# Tuning a minibinder against virginiamycin B lyase

The target is virginiamycin B lyase from Actinomycetes, possibly a single domain of it: MNPPRTPPFSPLRPARRAARVLAGLLTLMLTLAGCTGTHRTAVPETSATSATSRPPRTIELPGNSWPRELAMAPDGTLWVVESSIGFLASISPSGRVTQHHLTDALHAPSLDPGYLTIATDGSVWFSCALDIGRITPDGTVRLFHDPPLVYGSPDTITAGSDGSVWYGGTTADGWRLVHITAKLVTSHISVPLHQFGPHITGLAFGPGERLWFTSSPIGNERGEVGYADSHGHTRIWTTDDPFLGPIVPGPDGALWFAERAAIGRITSSGSISYHRAPKMKYTGGLVSGPGNALWFTTSTSLGRITTTGTITLWPIPGARELTDLVYDAHRHGFWVADAEAAVLRWAPLPP

The starting design is an 88-residue minibinder with four helices: MKKKYTDEELKEAALEVLDEIVDEFDEYYEEGGDLEEFLEEAYEELLEEFTKEQLKDFFRRHQGKLEREGPYDKRVHLMKHLKAFVYR

The predicted pose of the binder on its target:
Amino acid sequence: MNPPRTPPFSPLRPARRAARVLAGLLTLMLTLAGCTGTHRTAVPETSATSATSRPPRTIELPGNSWPRELAMAPDGTLWVVESSIGFLASISPSGRVTQHHLTDALHAPSLDPGYLTIATDGSVWFSCALDIGRITPDGTVRLFHDPPLVYGSPDTITAGSDGSVWYGGTTADGWRLVHITAKLVTSHISVPLHQFGPHITGLAFGPGERLWFTSSPIGNERGEVGYADSHGHTRIWTTDDPFLGPIVPGPDGALWFAERAAIGRITSSGSISYHRAPKMKYTGGLVSGPGNALWFTTSTSLGRITTTGTITLWPIPGARELTDLVYDAHRHGFWVADAEAAVLRWAPLPP
Amino acid sequence: MKKKYTDEELKEAALEVLDEIVDEFDEYYEEGGDLEEFLEEAYEELLEEFTKEQLKDFFRRHQGKLEREGPYDKRVHLMKHLKAFVYR
Repeated sequence: MNPPRTPPFSPLRPARRAARVLAGLLTLMLTLAGCTGTHRTAVPETSATSATSRPPRTIELPGNSWPRELAMAPDGTLWVVESSIGFLASISPSGRVTQHHLTDALHAPSLDPGYLTIATDGSVWFSCALDIGRITPDGTVRLFHDPPLVYGSPDTITAGSDGSVWYGGTTADGWRLVHITAKLVTSHISVPLHQFGPHITGLAFGPGERLWFTSSPIGNERGEVGYADSHGHTRIWTTDDPFLGPIVPGPDGALWFAERAAIGRITSSGSISYHRAPKMKYTGGLVSGPGNALWFTTSTSLGRITTTGTITLWPIPGARELTDLVYDAHRHGFWVADAEAAVLRWAPLPP
Repeated sequence: MKKKYTDEELKEAALEVLDEIVDEFDEYYEEGGDLEEFLEEAYEELLEEFTKEQLKDFFRRHQGKLEREGPYDKRVHLMKHLKAFVYR
């Protein structure tokens, strides 16, 4: 066991910081080079209508891929971020895996896909280093650079029911929720976060056309959950854990969000409750699903929470590190990303 | 380029520097420091040891795995903020 490293900075840093703050008027703001251009790439075939066959127990992905983010298109195609190798993969309803080498298509030296969502037109939207990328159903790939982000990267992204997408980011004018319409017109609204160095960790529509978000700080502040409406009105509440995960609407009209060791529930008026189970540690995913319930993962289990707060965990055989899930309504079960094993696992709906 | 690393050596070296930066962040913030100024100084510290290309490699190859160990870890949050500097 090694001792902690001696810090390289002088014990007089507080005095240097104060002087540096007074002298440092220059804020460096640069648009970083990212993914550029529009290129065609392969698009999975649409054949979701024949998804009645039993799903395989696993779908193999490249070793060292670290699958982390999942989404299911309306046609039954799965999309997955292979975070450690920098690709998106798609899996047809028949189980055919296609690797999307976005760096090649965009003539970029590296790509860093992170979050993804699927818009109502079947387009796949994803974060990509400092930009937002879009793959249309016909395989056209395009990047969106506006507005320029001053630090950080695009935060999580979500789709609207109107064919639009929304994502979070920091511009020269502050934190923004950025809106890209179905006609590809960009606008944004202010989000007056109270945290120092926040990240939007979840983004979802709730009742009343409110866009709900979760936000985690760099510092020791509390986490924040809140919403913005289409007129720019915001409401923000603090949480009992600084580190938050995704947020989704529940079947009970409330918003449900993840913390490291709890599932939170917030009403539209800001009443918050936290729900825990022995040894539960949330690791990924949070989706509304069967049984009037929300579903999530721990490192080795499928989790369910009812709208009354009851948590049940089911071990998934062979699981190494589960990171996300989606519900497959056609086959009545979950696809679950096992990042350590580099597979997608099929978890039938528990009884 | 001052130093070559294997992939695992790069990971370990980058994490050590990020740990130092995290240790300094809470004090800097509590004393009313400016976030953008702190991030620029953190980036300059990283450039003392690493090239931009090495930092891009580190982020791409290891970010997902680090998020498994502590997806709400301050090092991961700092990495996300530093992307704008590394990719600029």

The site consists mostly of target loops, which present aromatic side chains (W66, Y151, F196, F243) among acidic ones (D112, E221, E321). The structures and binding outcomes described here are computed predictions, not measurements.

## 1. Mutant E27D

Binder E27, in helix 1, has no stable contact with the target. What does shortening it to aspartate do?

Prediction: Modelled binding is essentially unchanged. The binder shifts, but D27 also finds no partner, which probably explains the indifference. The starting design stays.

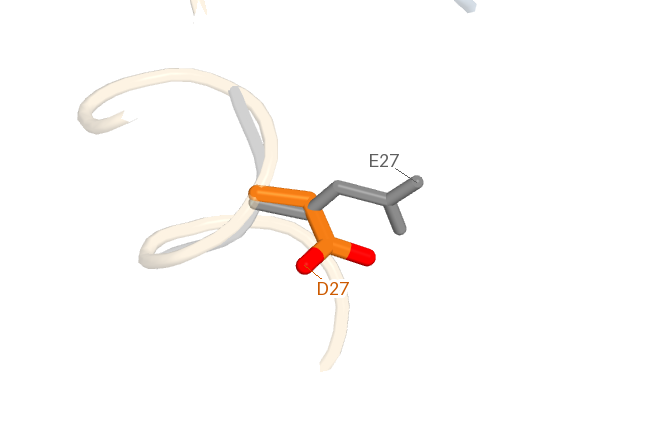
E27D, with the old binder overlaid on the new pose, the old side chain gray and the new one orange; target residues, blue in other close-ups, are too distant to draw. The close-ups each come from a single predicted structure, whose polar contacts are dashed; some don't hold up in repeat predictions, and the text doesn't count them.

## 2. Mutant Y28V

Binder Y28, also in helix 1, lacks a lasting target partner. Does replacing its ring with valine matter?

Prediction: The modelled interaction is about as strong as before, and Y28 is retained. Contacts elsewhere come and go, while V28 makes no consistent one, suggesting that the ring is dispensable.

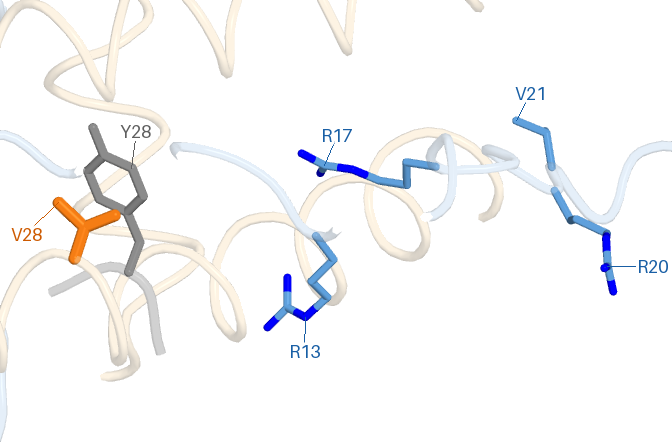
Y28V, with target R13, R17, R20 and V21.

## 3. Mutant D26N

Binder D26, in helix 1, only grazes target N220. What follows when asparagine removes its charge?

Prediction: Computed binding holds level, so the starting design remains the best so far. N26 loses the faint contact, which apparently contributes little.

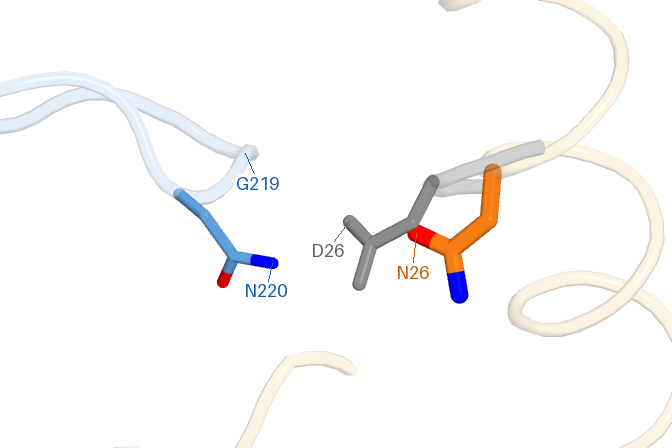
D26N, with target G219 and N220.

## 4. Mutant R68H

Binder R68, in helix 3, lies against target E321 and forms a salt bridge with it. How does histidine compare?

Prediction: The modelled interaction gets stronger, and R68H is carried forward. H68 hydrogen-bonds to target E321 and also nestles against W66, T283 and T323. In the shifted pose, binder K65 gains a salt bridge to target E340. A compact ring probably fits this patch better than a long, flexible arginine, while still offering the acid a polar partner.

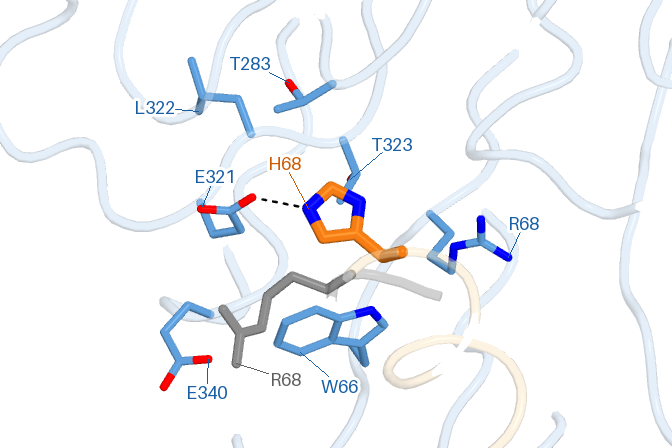
Binder R68H, with target residues including W66, T283, E321, T323 and E340.

## 5. Mutant E31G with Y72E

Binder E31, in helix 1, has no regular target contact, while binder Y72, in the loop before helix 4, rests on target P242 and F243. What happens with glycine at 31 and glutamate at 72?

Prediction: Modelled binding is greatly reduced, and both substitutions are dropped. The mutant cannot be placed reliably, so its contacts are unknown. Glutamate may suit the nonpolar patch poorly, and glycine may loosen helix 1, but the effects cannot be separated.

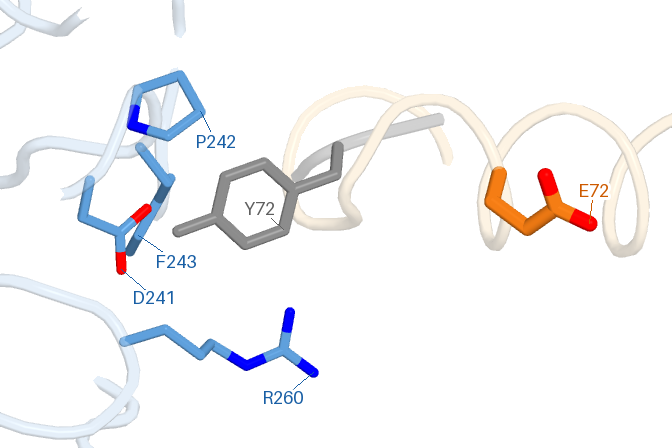
Y72E, overlaid on the earlier design's pose, with target D241, P242, F243 and R260.

## 6. Mutant L35V

Binder L35, in helix 2, leans on target F196. What is the effect of the shorter valine?

Prediction: Little changes in computed binding, and leucine stays. V35 still reaches target F196, so either hydrophobic side chain seems adequate.

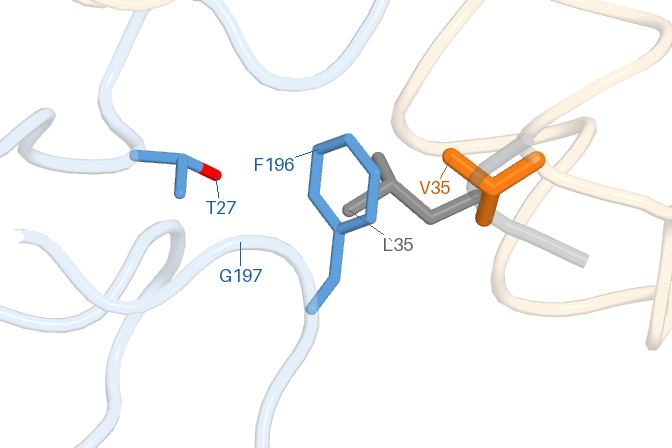
L35V, with target T27, F196 and G197.

## 7. Mutant Y29K with Y72M

Binder Y29, in helix 1, touches target F196 and hydrogen-bonds to E221. Binder Y72 still sits on target P242 and F243. How do lysine at 29 and methionine at 72 fare together?

Prediction: Modelled binding is improved, and this mutant becomes the best design so far. K29 keeps the contact with target F196 and forms a salt bridge with E221. M72 touches target P217 as well as P242 and F243. Lysine plausibly suits its spot by pairing a nonpolar stem with a charged tip, and flexible methionine may mould to the prolines and phenylalanine. Neither substitution can be credited alone.

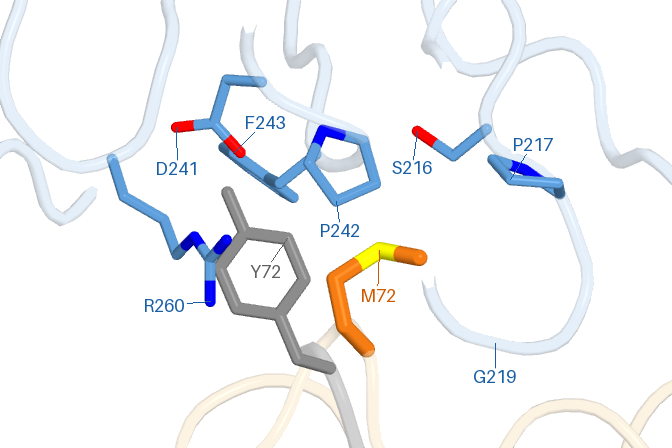
Y72M, with target residues including P217, P242 and F243.

## 8. Mutant G64A

Binder G64, in helix 3, now only brushes target W66, R68 and S83. What does adding a methyl group do?

Prediction: The computed interaction strengthens, so G64A is kept. A64 presses against target R68. The methyl probably fills a small gap, and alanine also favors a helix more than glycine does.

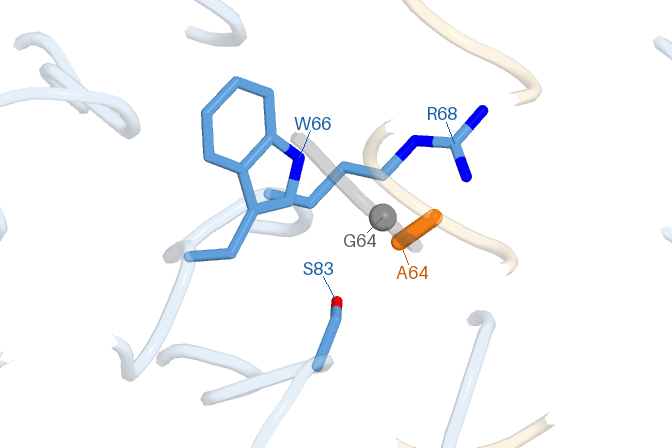
G64A, with target W66, R68 and S83.

## 9. Mutant R60Y

Binder R60, in helix 3, lies across target I85 and G86. How does tyrosine perform there?

Prediction: The modelled interaction gets weaker, and R60 is retained. Y60 touches the same target residues, so the contacts do not explain the loss. One possibility is that arginine's charge complements nearby target D112.

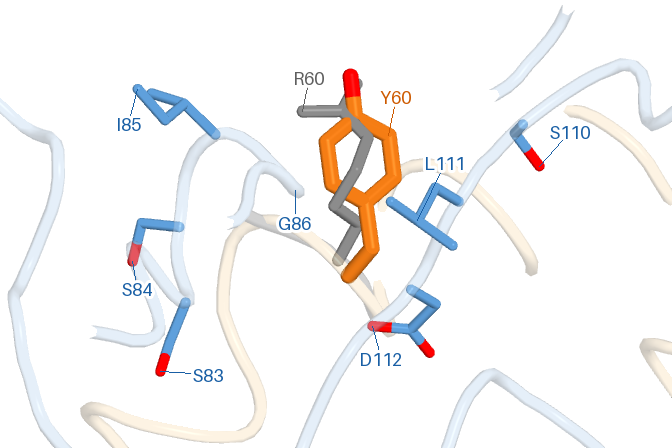
R60Y, with target residues including S84, I85, G86 and D112.

## 10. Mutant E36Q

Binder E36, in helix 2, meets target Y151. Does exchanging the acid for its amide matter?

Prediction: Expected binding is about the same, and the substitution is not adopted. Q36 touches target V150 along with Y151, suggesting a contact that needs no negative charge.

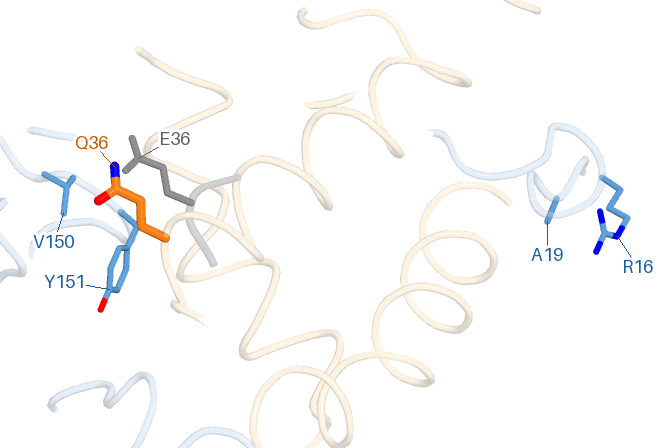
E36Q, with target R16, A19, V150 and Y151.

## 11. Mutant M79A

Binder M79, in helix 4, makes no persistent target contact. What comes of trimming it to alanine?

Prediction: The modelled interaction hardly changes, and M79 stays. A79 likewise has no partner, and new contacts elsewhere, with target F9 and R17, bring no evident benefit.

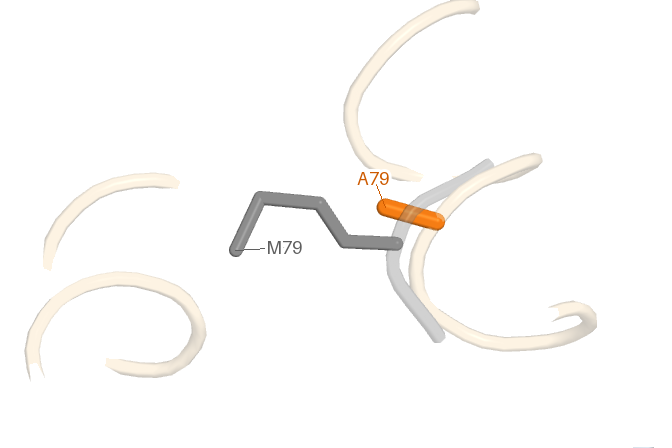
M79A, with no target residue near enough to draw.

## 12. Mutant K65L

Binder K65, in helix 3, lies against target W66 and pairs with the charge of E340. What happens with leucine?

Prediction: Computed binding is sharply reduced, so lysine is kept. L65 still touches target W66, but the salt bridge is gone, and binder H68 loses its contact with target T323. A new contact between binder A64 and target W66 does not compensate. The charge pair probably helps seat helix 3.

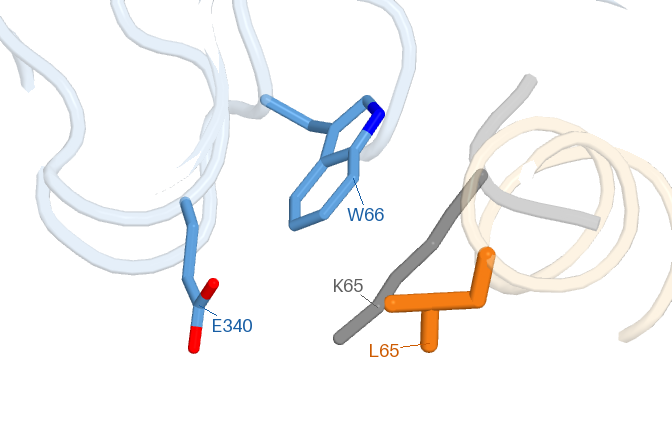
K65L, with target W66 and E340.

## 13. Mutant E36P with M72Y

Binder E36 touches target Y151, and binder M72 covers target P217, P242 and F243. What results from proline at 36 and a return to tyrosine at 72?

Prediction: Modelled binding is roughly unchanged, and neither substitution is kept. P36 still meets target Y151. Y72 gives up target P217 but contacts P242, F243 and R260 and hydrogen-bonds to D241. Tyrosine and methionine both seem acceptable, which hints that K29 matters in mutant 7, although the proline clouds the comparison.

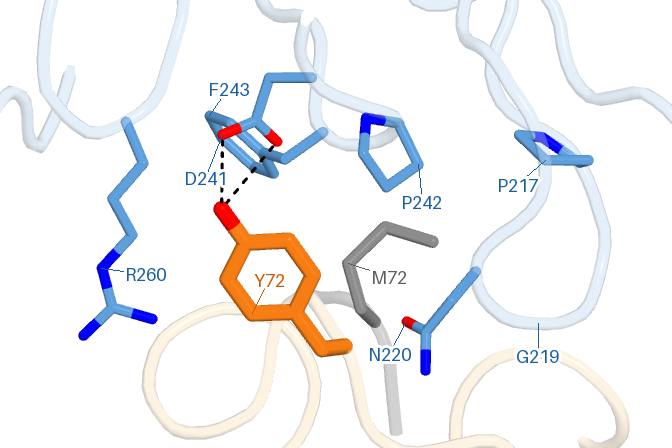
M72Y, with target residues including P217, D241, P242, F243 and R260.

## 14. Mutant E31V with F85E

Binder E31 has no settled target partner, and binder F85, in helix 4, skims target V150 and Y151. What do valine at 31 and glutamate at 85 do?

Prediction: The modelled interaction gets much weaker, and the mutant is discarded. The binder adopts a different pose, with V31 just reaching target R13 and E85 grazing target L32 and A33. A charge in place of phenylalanine may disturb the binder's own packing. However, both mutants that replace E31 fare badly, so its loss may also contribute.

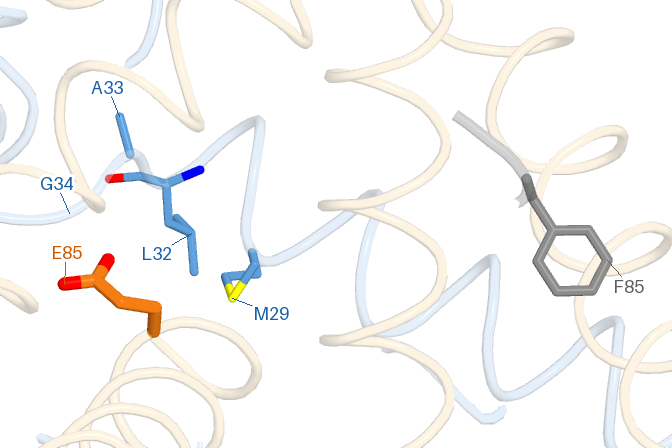
F85E, with the old binder overlaid on the new pose, beside target M29, L32, A33 and G34.

## The final design

The overall best is mutant 8, which carries Y29K, G64A, R68H and Y72M. Its interface is modelled with confidence, and its predicted binding is greatly improved over the start.

Final sequence: MKKKYTDEELKEAALEVLDEIVDEFDEYKEEGGDLEEFLEEAYEELLEEFTKEQLKDFFRRHQAKLEHEGPMDKRVHLMKHLKAFVYR

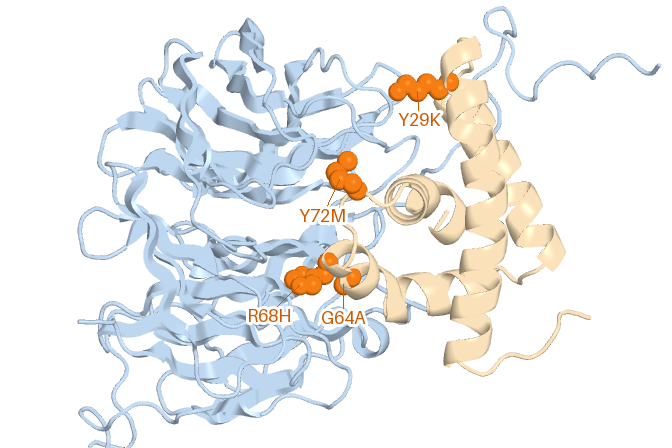
The whole final complex, target pale blue and binder pale orange, with the side chains from Y29K, G64A, R68H and Y72M as orange spheres.

## What this target wants from a binder

The clearest predicted preferences lie in binder helix 3: alanine at 64 against target R68, lysine at 65 bridging to target E340, and histidine at 68 against target W66 and E321.

Elsewhere, the predictions favor lysine at binder 29, beside target F196 and E221, together with a large uncharged side chain at 72, on target P242 and F243. Leucine or valine serves at binder 35, and 36 is tolerant. Binder helix 4 also carries the interface, with H77 and H81 on target H199 and I218, K83 bridging to target D112, and Y87 on target A129 and L130, though these positions are untested.

The predictions argue against leucine at binder 65 and tyrosine at 60. They also disfavor glutamate at 72 or 85 and the replacement of binder E31, with less certainty because those substitutions are seen only in pairs.